An arginine on a loop of the target, a helix-turn-helix protein from Streptosporangiaceae, lies amid the binding loops of an antibody Fv. Every structure and change in binding described here is computed rather than measured.

Target sequence: MPPTIRLRDGADERLKKAFALDTDTALANHIGVDQGHYSRILNGRTSPGPSFQARLLIAAEKLGIDFYDLFEVVPDPDLQDT

Starting antibody: VH: QVQLQESGPGLVKPSETLSLTCTVSGGSVSGFFRHWGWIRQPPGKGLEWIGSIFDKGITEYNPSLKSRVTISVDTSKNQFSLKMNSMTAADTAVYYCARQIEEYSDEDDGQYLVYFDYWGQGTLVTVSS VL: QSALTQPPSVSGAPGQRVAISCTGSSANTGTRYAVHWYQQLPRTAPKLLIYGNNKRPSGVPDRFSGSQSGTSASLVITGLQPEDEADYFCQSADYSLSDWVFGTGTKVTVL

Computed backbone of the complex, before any changes:
């Protein structure tokens, strides 16, 4: 499995607070991302796609929240010692 | 390279519980994006999804089987398991474990991809008196 | 019933082209949910052959190709070989039913 990106735990709550939004649906609409994709990211099912990442960073830019506040790298687990 | 191997009894009596284990090697059963599924195939017939477990422990089950199926992970043994209660002759099948991949195509309105990229060799389970 | 309908069988001579259809009854099959294909050689486990409608995993020969249009998908085998004699299954997901839907299966016979 190649290295990938995940949304950090709690990033959704941080952004909802910063935008004064109450729900995950409201946040997805505010940043302009597919609601189903957002839900799957929150449930840990899929990695955020490039468009999701870009839209989130655009929305977060004026809040002073950067990439590493929201996302982290998941290294290739197949390179870890067994 | 991840490899999967089913183990468990080949013969189960009617009304009893089937318990199967899938051993994962060449990778970890747990971690980010670690999703696992169980699929069965009655002899000479098609494939039927039984259920899946996702990396955060959420399970989803085939609605026709949901009342009698449990899937779990044992991190210490690097395994995931299937329990199926109240077995009948209709449950005679080859049982496969598989790695489940979930992806999203990031184009306009996008597509969801849910598929199985690695499969175990399968184990025949016969339900007979 | 979730229904990914495939022809029960198709056949071709070595070197010929065969095509296998996979037709969904749900408006979401092939539009919101990608179609995948598995090859099952006799007495073996299924093997992923095509994913995401048209993508080949490493090691799958380019004589296997997939496509999707509307609620239908197609697997095409060109340059048919004796070792291609197998069962082929399409697969998609239907989250409205909390179900992973496999096609009815197609037996490919090499004449």

Antibody residues are marked HC (heavy chain) or LC (light chain) and numbered sequentially along each chain. Unmarked residues, like that arginine, R45, are the target's.

HC R34 rests against P77, and HC D55 grazes N43 and G44. How would binding shift with HC swaps R to Q at position 34 and D to P at position 55? It is predicted to strengthen, and both carry forward. The glutamine hydrogen-bonds to D78, the proline still only grazes, and HC S28 and HC S30 gain bonds to the target's tail. A better-seated tail may explain the gain.

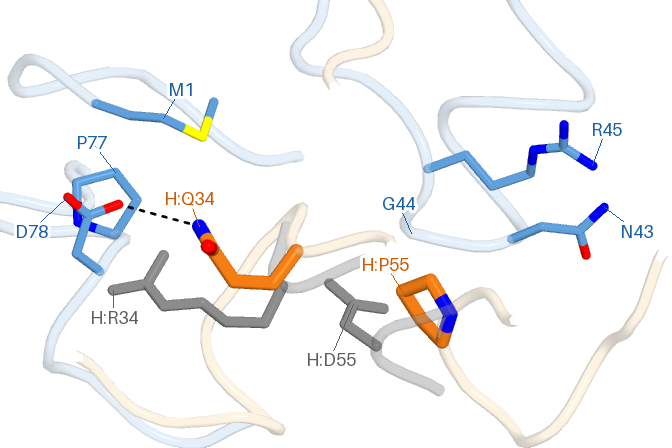
HC R to Q at position 34 and D to P at position 55 near G44 and D78, with old side chains gray, new ones orange and target residues blue. The close-ups each come from a single predicted structure, whose polar contacts are dashed; the text counts only contacts that most of the models share.

HC F32 lies against R6, V74 and the tail, while HC H35 bonds to R45's backbone. Would HC swaps F to Y at position 32 and H to N at position 35 raise or lower binding relative to the best design so far? Raise it greatly, by prediction, so both stay. The tyrosine touches less of the tail but hydrogen-bonds to R6, and the asparagine keeps the backbone bond. The added hydroxyl plausibly helps, though neither swap is tested alone.

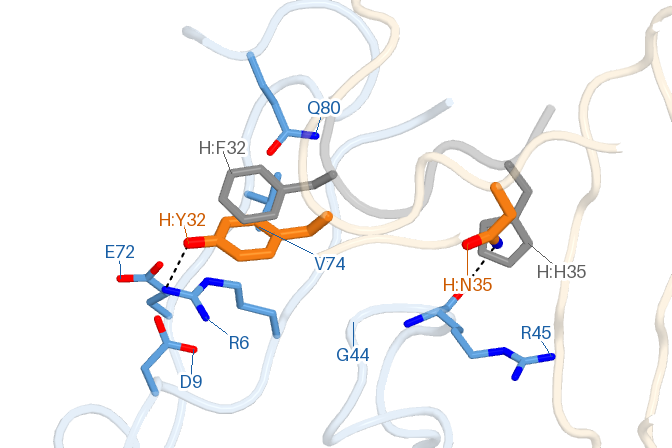
HC F to Y at position 32 and H to N at position 35, near R6 and R45.

HC F54 leans on R45, and HC Y112 bonds to D34 and H37 while covering G36 and R40. Is binding increased, decreased or unchanged by HC F to W at position 54 and Y to S at position 112? Sharply decreased, in the model. Tryptophan still meets R45, but serine makes no lasting contact, suggesting that the tyrosine's reach is missed.

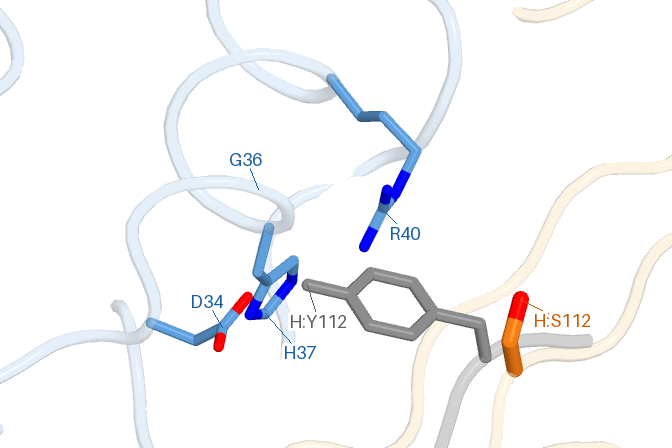
HC Y to S at position 112, near D34 and R40.

HC F33 nestles among M1, T4, R6, T46, S47, V74 and P77, and HC F54 touches R45. Would skipping HC F to G at position 33 and F to D at position 54 mean missing a better binder? No, predicted binding falls steeply. Aspartate gains a salt bridge to R45, but glycine keeps only a backbone bond to G44. Losing the nestled ring probably outweighs the new charge pair.

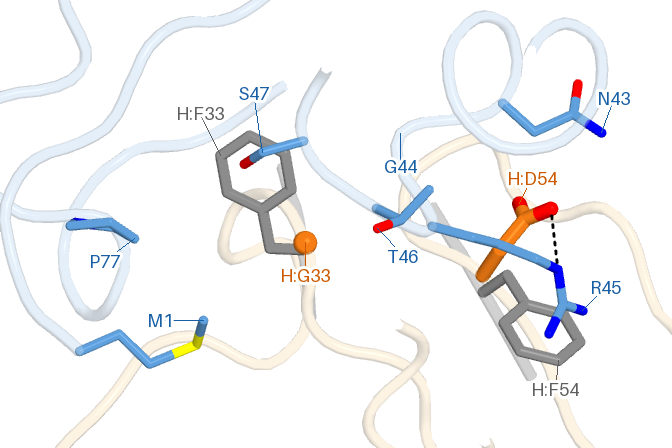
HC F to G at position 33 and F to D at position 54, near G44 and R45.

HC Y32 bonds to R6, and HC E103 brushes T46. Does a variant with HC Y to N at position 32 and E to Q at position 103 bind more tightly? No, it is expected to bind less tightly. Glutamine still brushes T46, while asparagine touches R6 without the bond. An aromatic ring may suit arginine's flat end better.

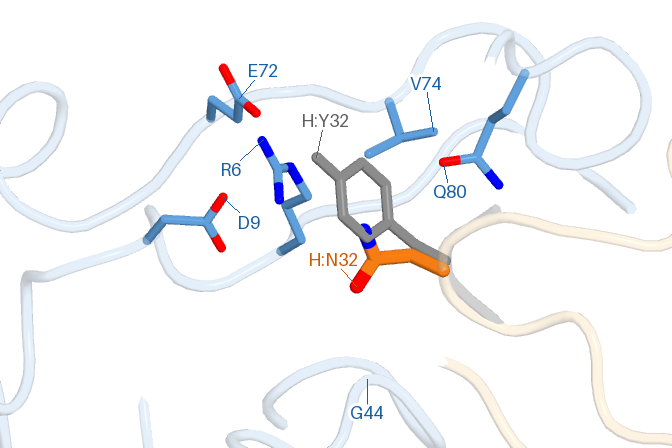
HC Y to N at position 32, near R6.

HC S28 pairs backbones with D78, and HC Q34 bonds to P77's backbone. Do HC S to G at position 28 and Q to W at position 34 make a weaker binder? Yes, much weaker, as computed. Those bonds survive and tryptophan adds contact with D78, so the local contacts do not explain the drop.

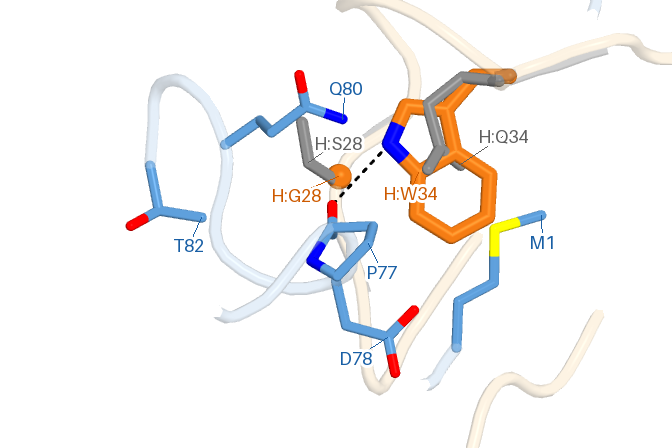
HC S to G at position 28 and Q to W at position 34, near P77 and D78.

HC I58 touches N43, and HC Y104 lies over D34 and H37. How would binding respond to HC I to V at position 58 and Y to L at position 104? It is predicted to weaken. Valine loses N43 and leucine keeps only H37, probably because both are shorter.

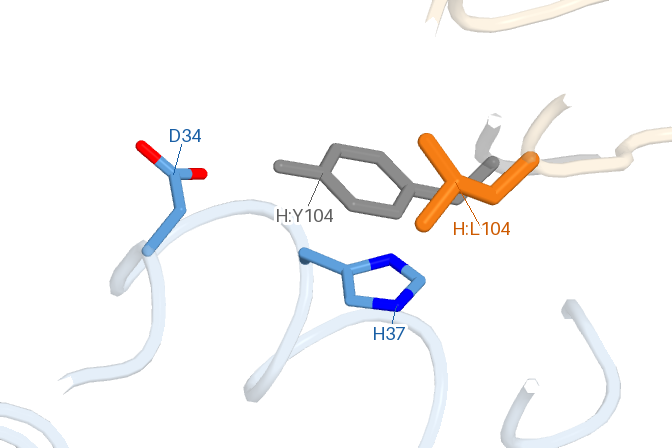
HC Y to L at position 104, near D34 and H37.

HC G31 skims Q80, while HC Y104 covers D34 and H37. Would HC G to S at position 31 and Y to A at position 104 raise or lower binding? Lower it greatly, the model says. Serine merely skims P77, alanine skims T46, and some bonds to the tail vanish. Uncovering both D34 and H37 may cost more than leucine's partial retreat.

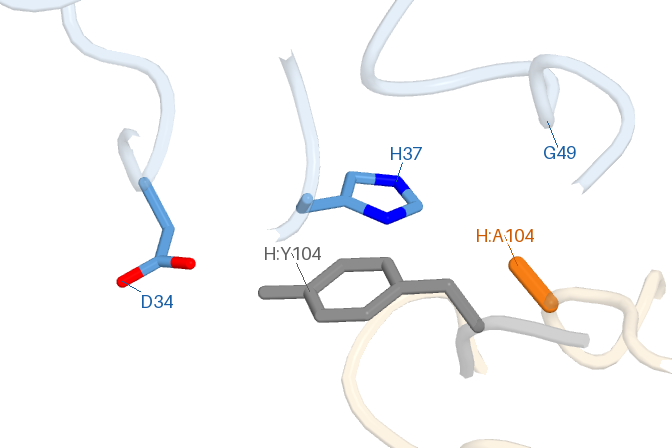
HC Y to A at position 104, near D34 and H37.

HC E102 forms salt bridges with R40 and R45, and HC D106 bonds to S51's backbone. How should HC E to M at position 102 and D to S at position 106 be classed? As a large decrease in predicted binding. Methionine touches R45 and T46, and serine loses steady contact. Removing negative charge beside the arginines is a likely cause.

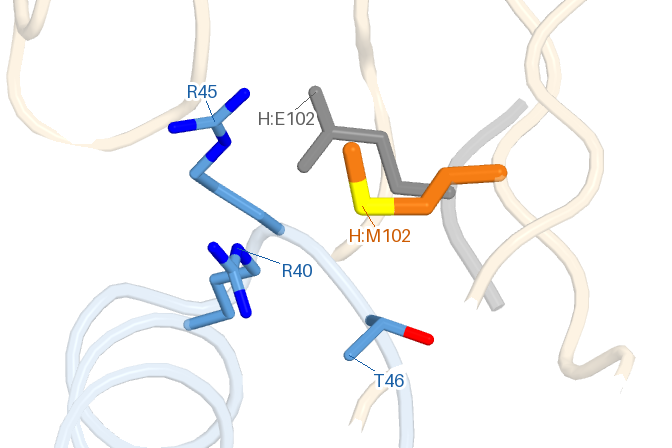
HC E to M at position 102, near R40 and R45.

HC Q34 bonds to P77's backbone, and LC R32 pairs with the target's D34. Would dropping a trial of Q to R at HC position 34 and R to N at LC position 32 forfeit a better binder? No, computed binding declines heavily. The restored arginine bonds to the tail's backbone, but asparagine loses D34. That broken salt bridge may contribute, as may HC F33 leaving V74 and P77.

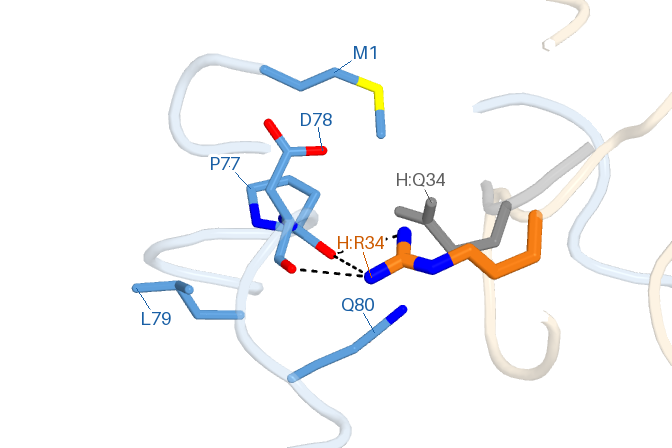
HC Q to R at position 34, near P77 and D78.

HC Y32 bonds to R6, and HC E102 spans R40 and R45. Is binding tighter with HC Y to N at position 32 and E to D at position 102? No, it is modelled as looser. This time asparagine keeps the R6 bond, while the shorter aspartate reaches R45 but not R40. The missing ring, the lost salt bridge or both could be responsible.

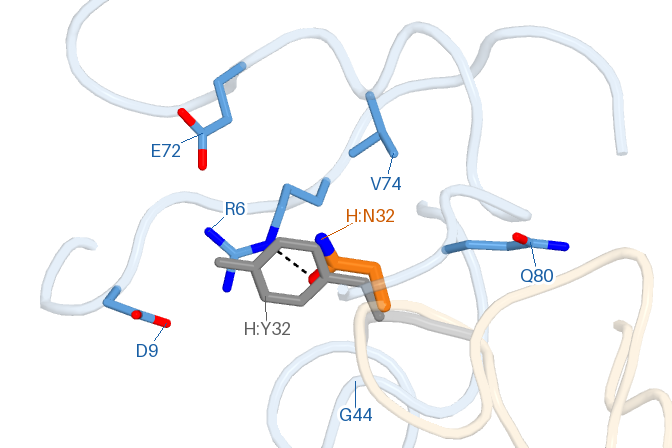
HC Y to N at position 32, near R6 and Q80.

HC E60 pairs with R45, while HC R99 pairs with D78 and touches M1. Do HC E to D at position 60 and R to S at position 99 weaken binding? Yes, according to the prediction. Neither replacement holds a steady contact, suggesting that these salt bridges need length as well as charge.

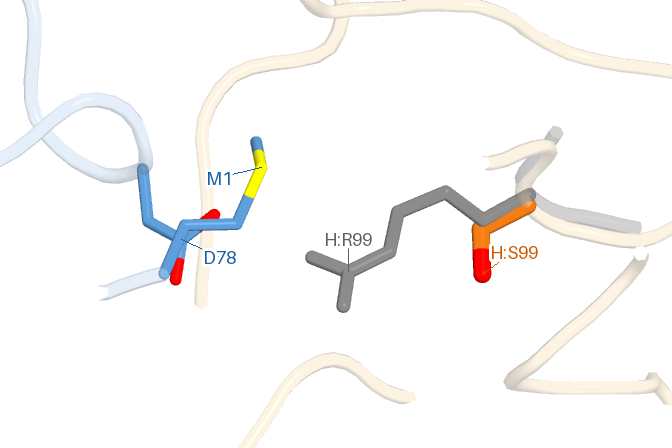
HC R to S at position 99, near M1 and D78.

HC N35 and HC D106 bond to the backbones of R45 and S51, respectively. How would binding shift with HC N to Y at position 35 and D to E at position 106? It is expected to weaken greatly. Both larger residues add contacts, including G44 and F52, yet HC Y32 loses its bonds to R6 and Q80. The extra bulk may displace the first HC loop.

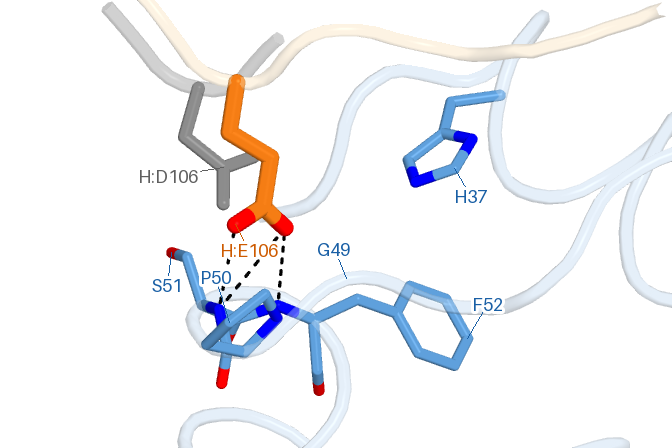
HC D to E at position 106, near S51 and F52.

HC E60 and HC E102 both pair with R45, the latter also with R40. Would HC E to L at position 60 and E to R at position 102 raise or lower binding? Lower it drastically, by prediction. No reliable bound arrangement emerges, so new contacts are unknown. Removing both acids and adding a positive charge plausibly repels the target's arginines.

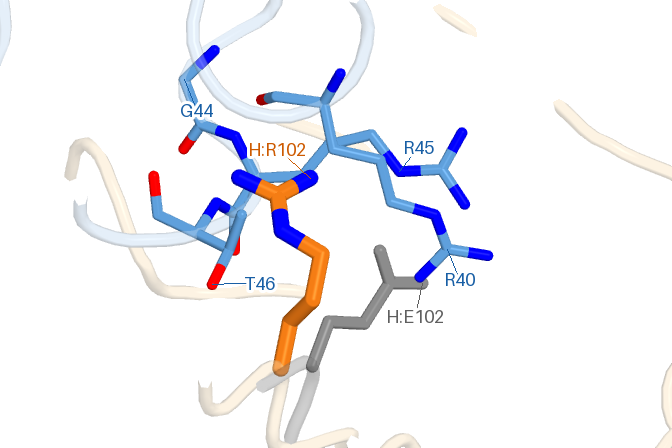
HC E to R at position 102, overlaid on the earlier design's pose near R40 and R45.

HC G27 grazes D78 and L79, and LC T31 has no steady partner. Is binding increased, decreased or unchanged by G to I at HC position 27 and T to S at LC position 31? Increased, in the model, and both carry forward. Isoleucine settles against D78, while serine stays unengaged. HC S28 and HC Q34 gain bonds to D78, and LC Y33 to R40, so either swap may help by positioning its neighbours.

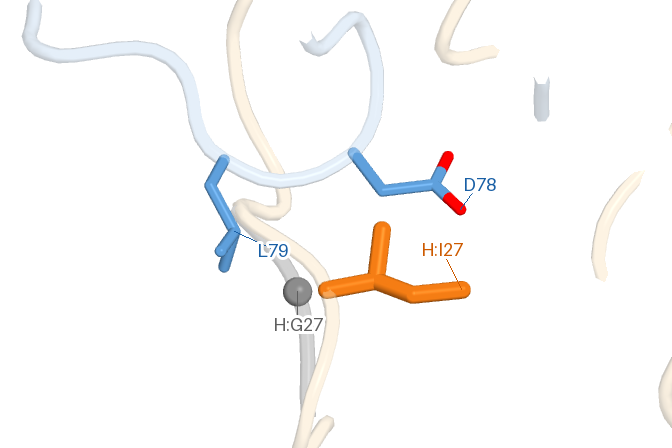
HC G to I at position 27, near D78 and L79.

HC D106 bonds to S51's backbone, and HC Y112 engages D34, G36 and R40. Would omitting HC D to L at position 106 and Y to Q at position 112 mean missing a better binder? No, predicted binding falls far below that of the best design so far. Leucine touches P50 and glutamine only brushes T46. Losing the hydrogen bonds and the ring probably loosens this loop's hold.

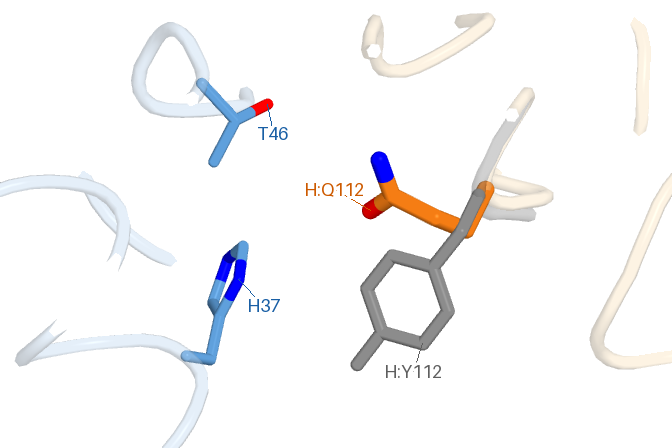
HC Y to Q at position 112 near H37 and T46, with the old binder overlaid on the new pose.

The best design overall carries HC I27, HC Y32, HC Q34, HC N35, HC P55 and LC S31, and is predicted to bind far better than the start.

Final antibody: VH: QVQLQESGPGLVKPSETLSLTCTVSGISVSGYFQNWGWIRQPPGKGLEWIGSIFPKGITEYNPSLKSRVTISVDTSKNQFSLKMNSMTAADTAVYYCARQIEEYSDEDDGQYLVYFDYWGQGTLVTVSS VL: QSALTQPPSVSGAPGQRVAISCTGSSANTGSRYAVHWYQQLPRTAPKLLIYGNNKRPSGVPDRFSGSQSGTSASLVITGLQPEDEADYFCQSADYSLSDWVFGTGTKVTVL

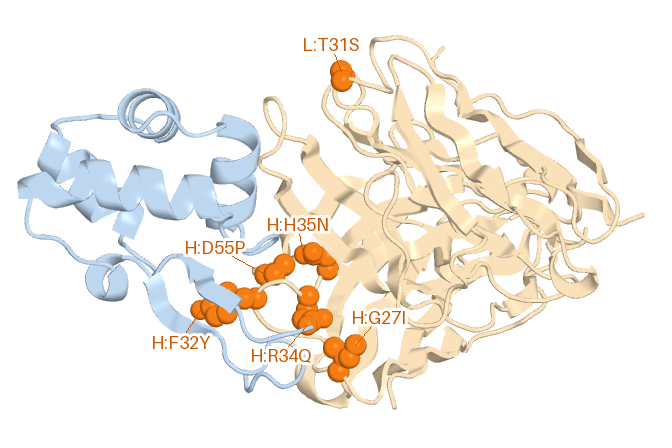
The final complex, with the target pale blue, the binder pale orange and changed side chains as orange spheres.

Because the swaps come in pairs, each position's role is an inference. The predictions favor glutamates at HC 60 and HC 102, long enough to reach R45 and, from the latter, R40. They favor aromatic rings at HC 32 and HC 33 around R6, and at HC 104 and HC 112 around D34. Arginines at LC 32 and HC 99 complement D34 and D78, while isoleucine at HC 27 and glutamine at HC 34 hold the tail. Compact polar residues, asparagine at HC 35 and aspartate at HC 106, suit the target's backbone. The predictions disfavor shrinking the rings, shortening or neutralizing the salt-bridge partners, placing positive charge beside R45, and adding bulky aromatics at HC 34 or HC 35, even when that brings extra contacts.